The chemical problem at this site on DinB, a damage-inducible protein from Bacteroidota, is that its helices and loops mix greasy side chains with aspartates and lysines. Covering nonpolar surface generally pays, while stripping water from a charge costs energy, and here a binder meets both at once.

The target sequence: MINLAVQRYIYSMKEALLQFARYNIWANKLMIDTLLKLTAEQLDMEITSSFNTIRKTVQHTYAAEYIWLQRLQLVENPVWAGNDTDMAIADVCADWLKVSEALAAFVEKQFDDRALEHVVQYYNMQKQLFKTPVYQVLQHTFNHATYHRGQLITMLRQAGVTKIPSTDYIKMIWKN

The starting binder, a 112-residue nanobody: EVQLVESGGGLVQAGGSLRLSCVASGITLESRIIAWYRQPPGNERDWVATIHRKSTKYADSVKGRFTVSRDNAKNTLYLQMNSLEPEDTATYYCWDLIDDIWGQGTLVTVSS

Predicted starting complex, target first:
Amino acid sequence: MINLAVQRYIYSMKEALLQFARYNIWANKLMIDTLLKLTAEQLDMEITSSFNTIRKTVQHTYAAEYIWLQRLQLVENPVWAGNDTDMAIADVCADWLKVSEALAAFVEKQFDDRALEHVVQYYNMQKQLFKTPVYQVLQHTFNHATYHRGQLITMLRQAGVTKIPSTDYIKMIWKN
Amino acid sequence: EVQLVESGGGLVQAGGSLRLSCVASGITLESRIIAWYRQPPGNERDWVATIHRKSTKYADSVKGRFTVSRDNAKNTLYLQMNSLEPEDTATYYCWDLIDDIWGQGTLVTVSS
């Protein structure tokens, strides 16, 4: 009897990663709402950062989520979409959100924490082999997205956007 | 609702050609990474080709023989298969990775 109540309060690695994946969706939705209102001039304004425009930063962030999804799903010869900066921003944002949702669905499909400990083998662009546990791939993916969303916030301010939503993780938690 | 429907499979002699179609509804193929896979009888699905905008990639076993193309106006993906070999016998599927949607498949049989 008592063990069922205790089990409900134990927070698994899967539950933590699923919450992080859901945060990633929530934060990306807020960014996308703002990004879809930008002019081409704002999207392509030169700003010193890891990538020198908002458009390139969004494309990179999307491409990073997408290549990790492909690797997690064991797709042969994964496609890097980071250089496709000629895509319309609305198309990038629509696909970006769907990839974020697919990453959460991937986490939800994992049977237990042991599934998250399985090692993914993949090659980088230099054909070097890497072996990384699924849970570390997921942590990296969502942390990397958070990193670039931080850059996007600063770039949006420099491009003259005055109403920028907060993507602070704790604000998602407060709404629950 | 997202649907992918393959067609164009059939029986062909070795050295022959076929063109497969994958018609999509509920998504716009132009902005998607879409792949062709095949499942030989009694085997697992193998990757064949991927198209992303103007970029295409092919499995080594089909390079130079298969060509993927897309007609954006018809929201249709094509797989042109030339110089077919008996080892190309399989059920061919198109796949949208983002929505994780497969078509029903179309059977290609290559006779010796």

All structures and binding effects here are computational calls from a predicted interface, not measurements. Numbering is sequential along each chain, with no antibody scheme. Each step mutates the incumbent, meaning the best design so far.

### Step 1: S31T and K57N

The binder's S31, in CDR1, rests against target D91, while K57 in CDR2 hydrogen-bonds to the backbone of target P78. In this binder, the pair is predicted to reduce binding, so the starting design stays. The variant has no reliable pose. Asparagine may be too short to reach that backbone, but neither mutation is tested alone.

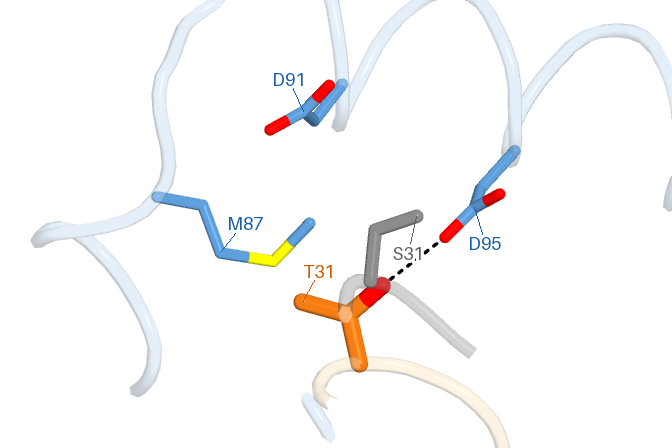
S31T beside target M87, D91 and D95, with the old side chain gray, the new one orange and target residues blue. The close-ups each come from a single predicted structure, whose polar contacts are dashed; some don't hold up in repeat predictions, and the text doesn't count them.

### Step 2: S31L and D100L

S31 touches target D91, and D100 in CDR3 forms a salt bridge with target K109. The predicted change in binding is a decrease, and both mutations are discarded. No trustworthy geometry emerges, though leucine plausibly makes a poor neighbor for either charge.

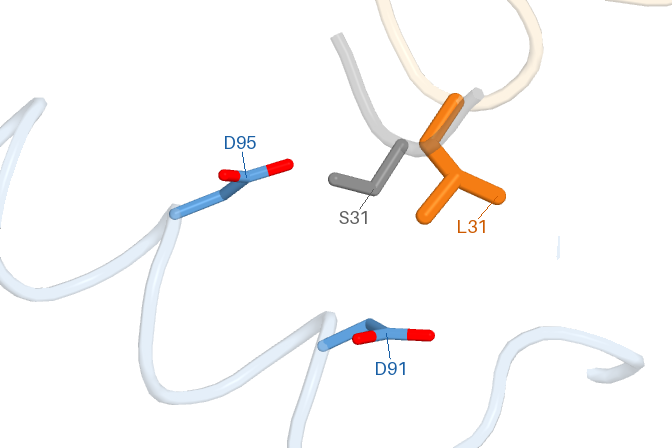
S31L near target D91 and D95.

### Step 3: T50L and I98L

T50 in CDR2 only grazes target V79, while I98 in CDR3 nestles among target Y66, D95, K98 and V99. The variant is modelled as no gain, no loss, so the incumbent stays. L50 now packs against target V79, and L98 keeps the same partners. Elsewhere, K57 gains target N77 and L97 loses target L69, so small changes may cancel.

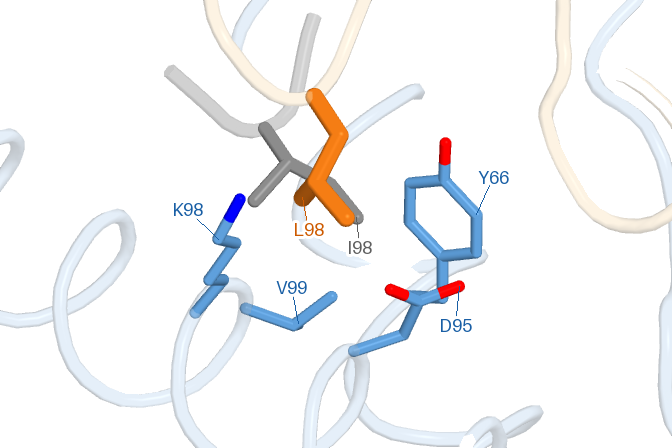
I98L among target Y66, D95, K98 and V99.

### Step 4: S31Y and H52Y

S31 contacts target D91. H52, in CDR2, lies on target V79 and A81 and hydrogen-bonds to D84. In this binder, the two tyrosines are predicted to boost binding, and both carry forward.

Y31 shifts onto target M87, while Y52 keeps histidine's contacts and adds packing on target D84. Nearby, I33 gains a backbone hydrogen bond to target Y66 and contact with Q70, and R53 gains a salt bridge to target D84. Framework W47 loses target N77. The larger rings probably cover the loop more fully, though the credit cannot be divided.

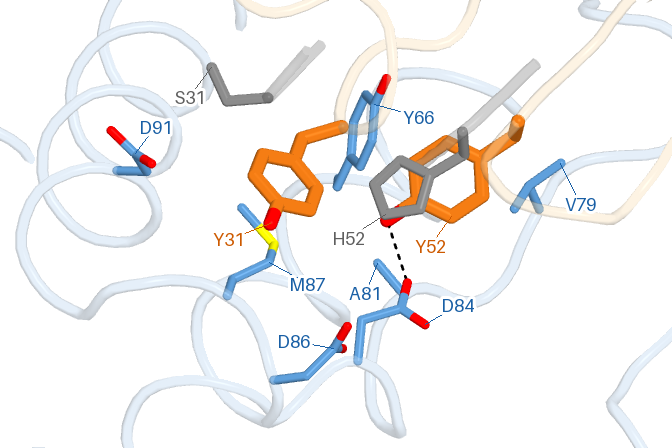
H52Y and S31Y with target V79, A81, D84, M87 and D91.

### Step 5: R53M and K57H

R53 in CDR2 pairs with the target's D84 and D86, and K57 now leans on target N77. The computed change is a large decrease in binding, leaving the incumbent in place. The variant cannot be placed with confidence. Methionine keeps much of arginine's length but no charge, so losing the salt bridges is a likely cost.

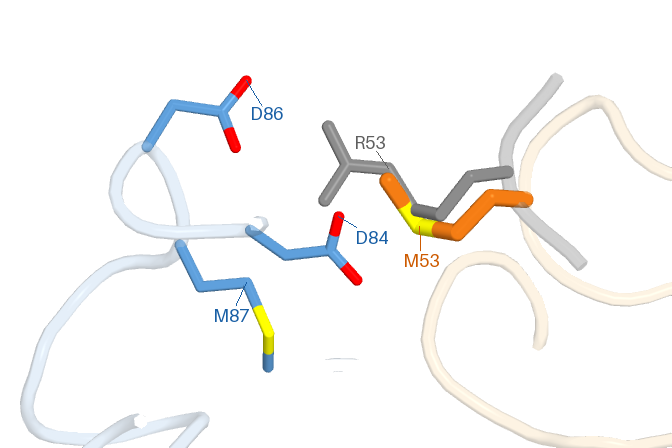
R53M beside target D84, D86 and M87.

### Step 6: R32Y and L97A

R32 in CDR1 forms a salt bridge with target D95, close to the like charge of target K98. L97 in CDR3 covers target L69, Q70 and V75. This variant is a drop, predicted to bind far worse. With its pose unresolved, the suspects are a missing charge pair and the gap alanine would leave.

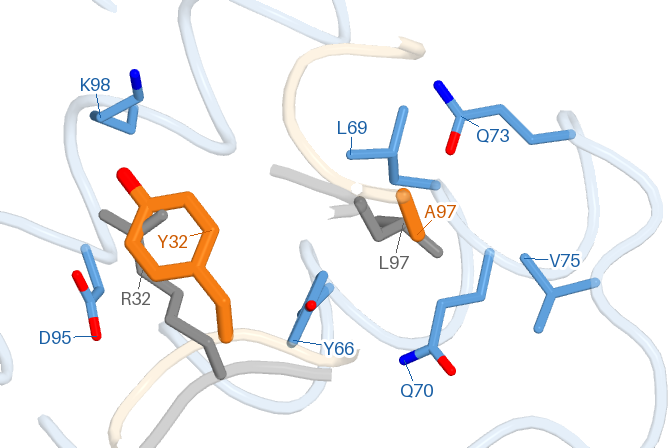
L97A and R32Y with target L69, Q70, V75, D95 and K98.

### Step 7: I33V and R53L

I33 in CDR1 touches target Y66, Q70 and V79, and R53 bridges target D84 and D86. In this binder, the mutations are expected to reduce binding sharply, and neither is kept. There is no dependable structure to inspect. Valine would trim the nonpolar contact, while leucine would leave the acids without their partner.

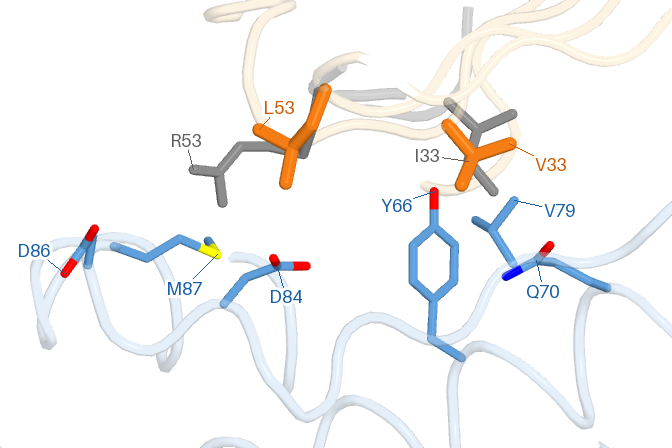
I33V and R53L with target Y66, V79, D84 and D86.

### Step 8: Y52T and R53K

Y52 covers target V79 and A81 and hydrogen-bonds to D84, while R53 engages target D84 and D86. The predicted change is a steep fall in binding, so the incumbent holds. The binding mode is uncertain. Keeping the positive charge is not enough here, perhaps because threonine cannot replace a ring, or because lysine lacks arginine's broad hydrogen-bonding head.

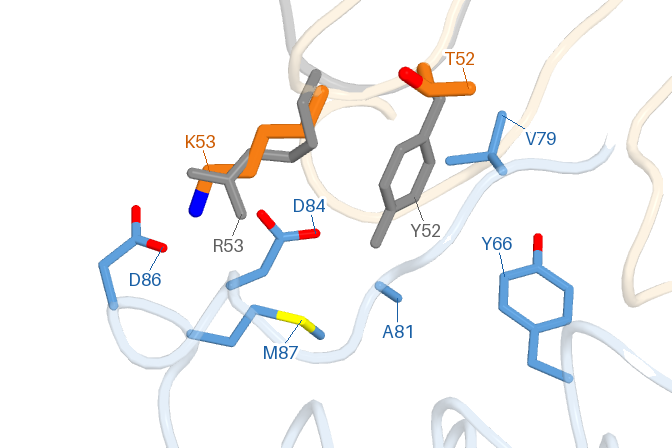
Y52T and R53K laid onto the earlier design's pose, near target V79, A81, D84 and D86.

### Step 9: I33W and Y52L

I33 sits against target Y66, Q70 and V79, and Y52 against target V79, A81 and D84. The variant is dropped, with weaker predicted binding and no settled pose. Tryptophan may crowd its neighbors, and leucine offers no flat face to lay on the loop.

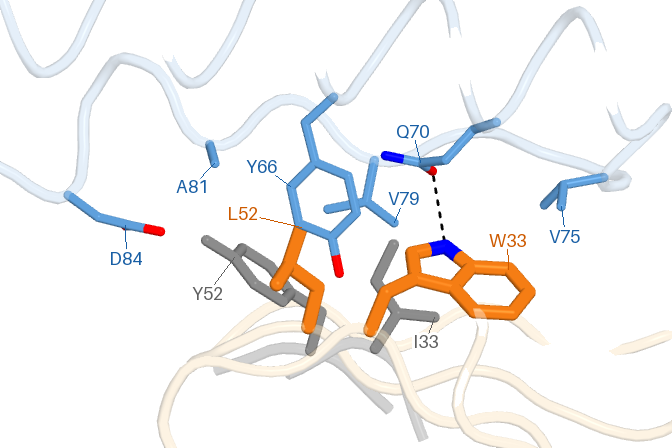
I33W and Y52L with target Y66, Q70, V79, A81 and D84.

### Step 10: R32N and Y52I

R32 pairs with target D95, and Y52 spans target V79, A81 and D84. In this binder, replacing both is computed to reduce binding greatly, so nothing carries forward. The new contacts cannot be read reliably. Asparagine cannot make a salt bridge, and branched isoleucine is probably a poor stand-in for a ring.

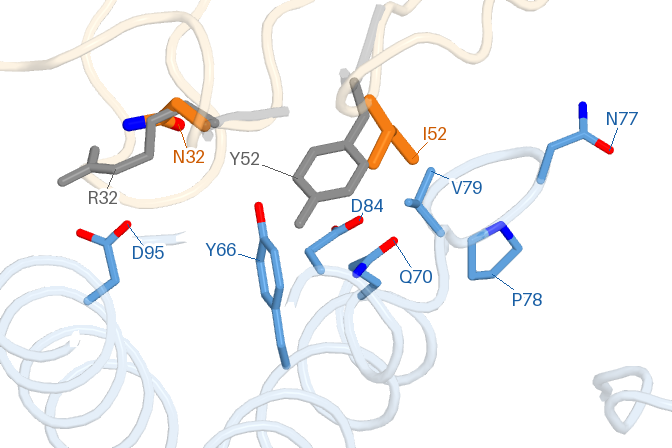
Y52I and R32N overlaid on the earlier design's pose, with target Y66, V79, D84 and D95.

### Step 11: L97D and I98D

L97 contacts target L69, Q70 and V75, and I98 contacts target Y66, D95, K98 and V99. The modelled change is a large decrease in binding, and the pair is set aside. No convincing pose forms. The old one would press carboxylates against largely nonpolar surface, one beside target D95, which is likely expensive.

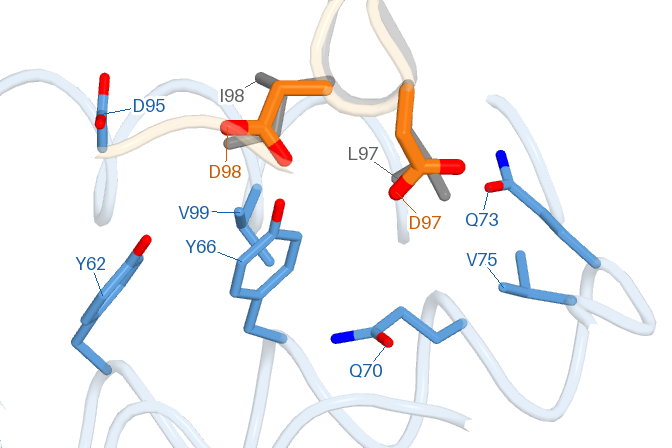
I98D and L97D placed on the earlier design's pose, near target Y66, V75, D95 and V99.

### Step 12: R53S and D99S

R53 makes salt bridges with target D84 and D86, as D99 in CDR3 does with target K98. The double serine variant is a drop, expected to bind worse. Its placement is doubtful, but a short, neutral side chain could preserve neither charge pairing.

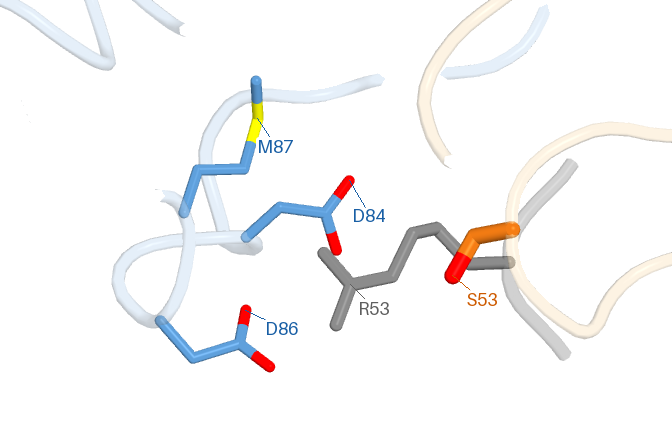
R53S near target D84, D86 and M87.

### Step 13: Y52F and D100N

Y52 lies across target V79, A81 and D84, hydrogen-bonding to the last. D100 by now has no steady partner on the target. In this binder, the pair is predicted to boost binding, giving a new incumbent.

F52 keeps the packing without the hydrogen bond, suggesting that the ring matters more than the hydroxyl. N100 also lacks a steady contact. Y31 gains target D91, W47 regains target N77 and K57 recovers its bond to target P78, while I33 loses target Q70. A subtle reseating may explain the gain, and either mutation could cause it.

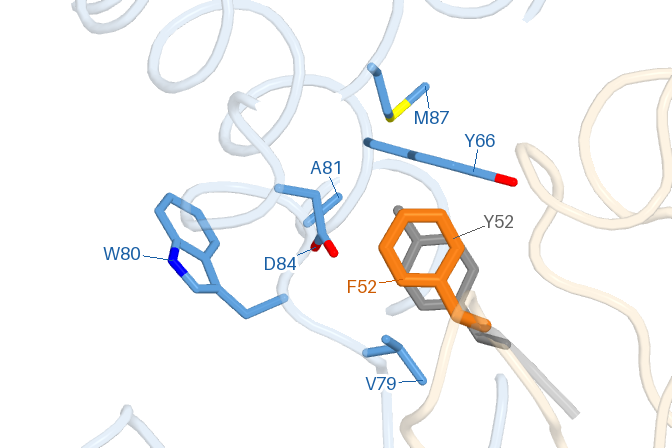
Y52F against target V79, A81 and D84.

### Step 14: L97M and I98F

L97 meets target Y66, L69, Q70 and V75, while I98 fits among target Y66, D95, K98 and V99. The predicted change is a large loss of binding, and the incumbent stays. No credible pose is available. Both replacements are hydrophobic, so the trouble is probably shape: a bulky ring at 98, a more flexible chain at 97, or both.

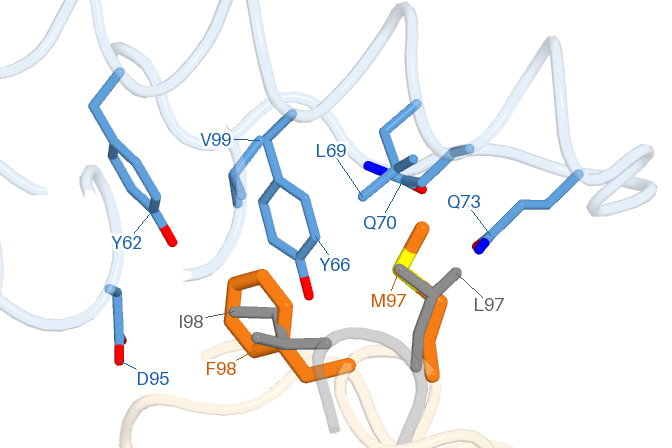
I98F and L97M with target Y66, L69, Q70, D95 and V99.

### Step 15: F52H and D99E

F52 covers target V79, A81 and D84, and D99 pairs with target K98. The variant is a drop, modelled to bind worse.

H52 restores the hydrogen bond to target D84 but packs only against V79, and E99 keeps the salt bridge. Y31 loses target D91, and K57 loses target P78 and V79. The polar bond apparently does not repay the lost contacts, although E99 may share the blame.

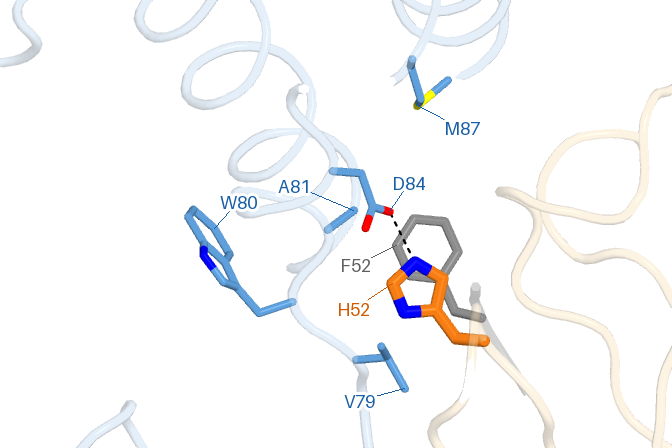
F52H beside target V79, A81 and D84.

### Step 16: Y31T and L97I

Y31 touches target M87 and D91, and L97 touches target Y66, L69, Q70 and V75. In this binder, the mutations are computed to boost binding, and both join the incumbent.

T31 retains tyrosine's partners and adds a hydrogen bond to target D95, while I97 keeps only target Q70 and V75. R53 picks up target M87, and K57 releases target N77. The new hydrogen bond is a plausible source of the gain, whereas the contacts show no obvious benefit from I97. In hindsight, K57N looks the likelier culprit in step 1, though the background differs.

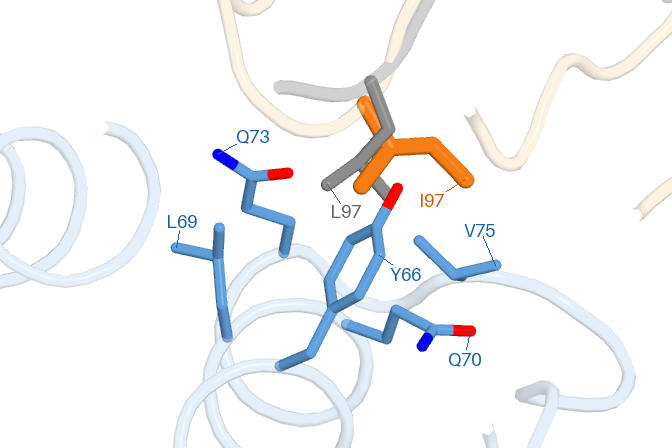
L97I with target Y66, L69, Q70 and V75.

### Step 17: F52Y and I98P

F52 rests on target V79, A81 and D84, and I98 on target Y66, D95, K98 and V99. The expected change is a large decrease in binding, so both are rejected. The pose is unreliable. Since tyrosine at 52 is accommodated in step 4, suspicion falls on proline, which would constrain CDR3 and give up isoleucine's reach.

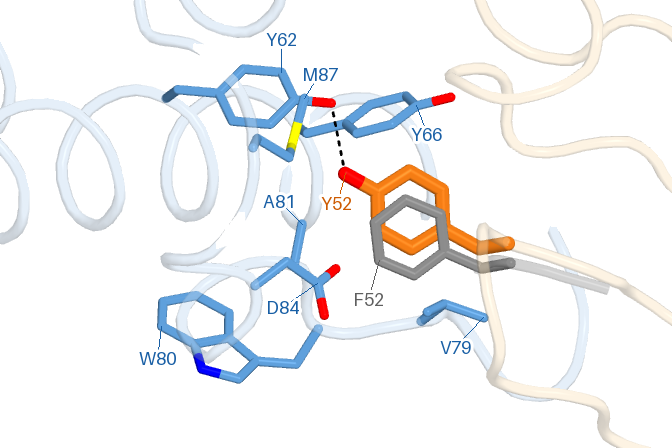
F52Y near target Y66, V79, A81 and D84.

### Step 18: R32G and R53Q

R32 pairs with target D95, while R53 pairs with target D86 and touches M87. The variant is a drop, predicted to bind far worse, and has no well-defined pose. Removing both positive charges opposite an acidic stretch is the simplest explanation, and glycine may also loosen CDR1.

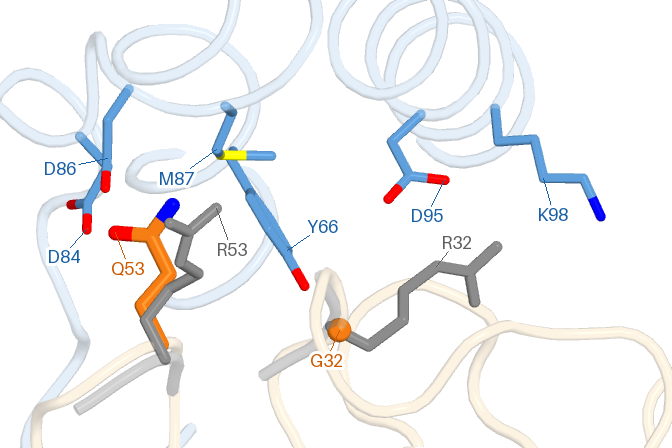
R53Q and R32G superposed on the earlier design's pose, with target D84, D86, M87 and D95.

### The overall best and what the target wants

The best design comes from step 16 and differs from the start by S31T, H52F, L97I and D100N. Its predicted binding is far better than the start's, with moderate confidence in the modelled interface.

Its sequence: EVQLVESGGGLVQAGGSLRLSCVASGITLETRIIAWYRQPPGNERDWVATIFRKSTKYADSVKGRFTVSRDNAKNTLYLQMNSLEPEDTATYYCWDIIDNIWGQGTLVTVSS

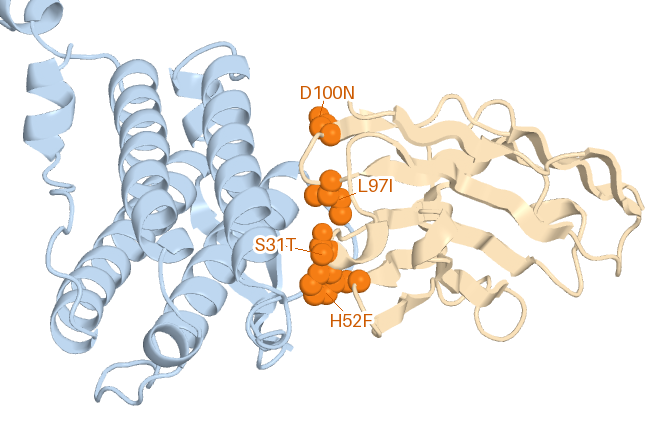
The final complex, with the target pale blue, the binder pale orange and side chains that differ from the start as orange spheres.

The predictions favor a closely fitted nonpolar core. That means medium-sized, branched side chains at binder positions 33, 97 and 98, covering target Y66, V75, V79 and V99. At binder position 52 they favor a broad aromatic ring over target V79, A81 and D84, with no hydrogen bond required. The binder's W47, W95 and K57 extend the contact along the target from Q73 to V79.

Around that core, they favor partners for the acids: arginine at 32 for target D95, arginine at 53 for target D86, and a small hydrogen-bonding threonine at 31. Binder position 100 does not appear to need a negative charge.

Every variant lacking either arginine is predicted to bind worse, as is every one without a ring at 52 or the lysine at 57. The predictions also argue against alanine, aspartate or methionine at 97, aspartate, phenylalanine or proline at 98, and resizing I33. All mutations come in pairs, so trust the recurring patterns more than the verdict on any single substitution.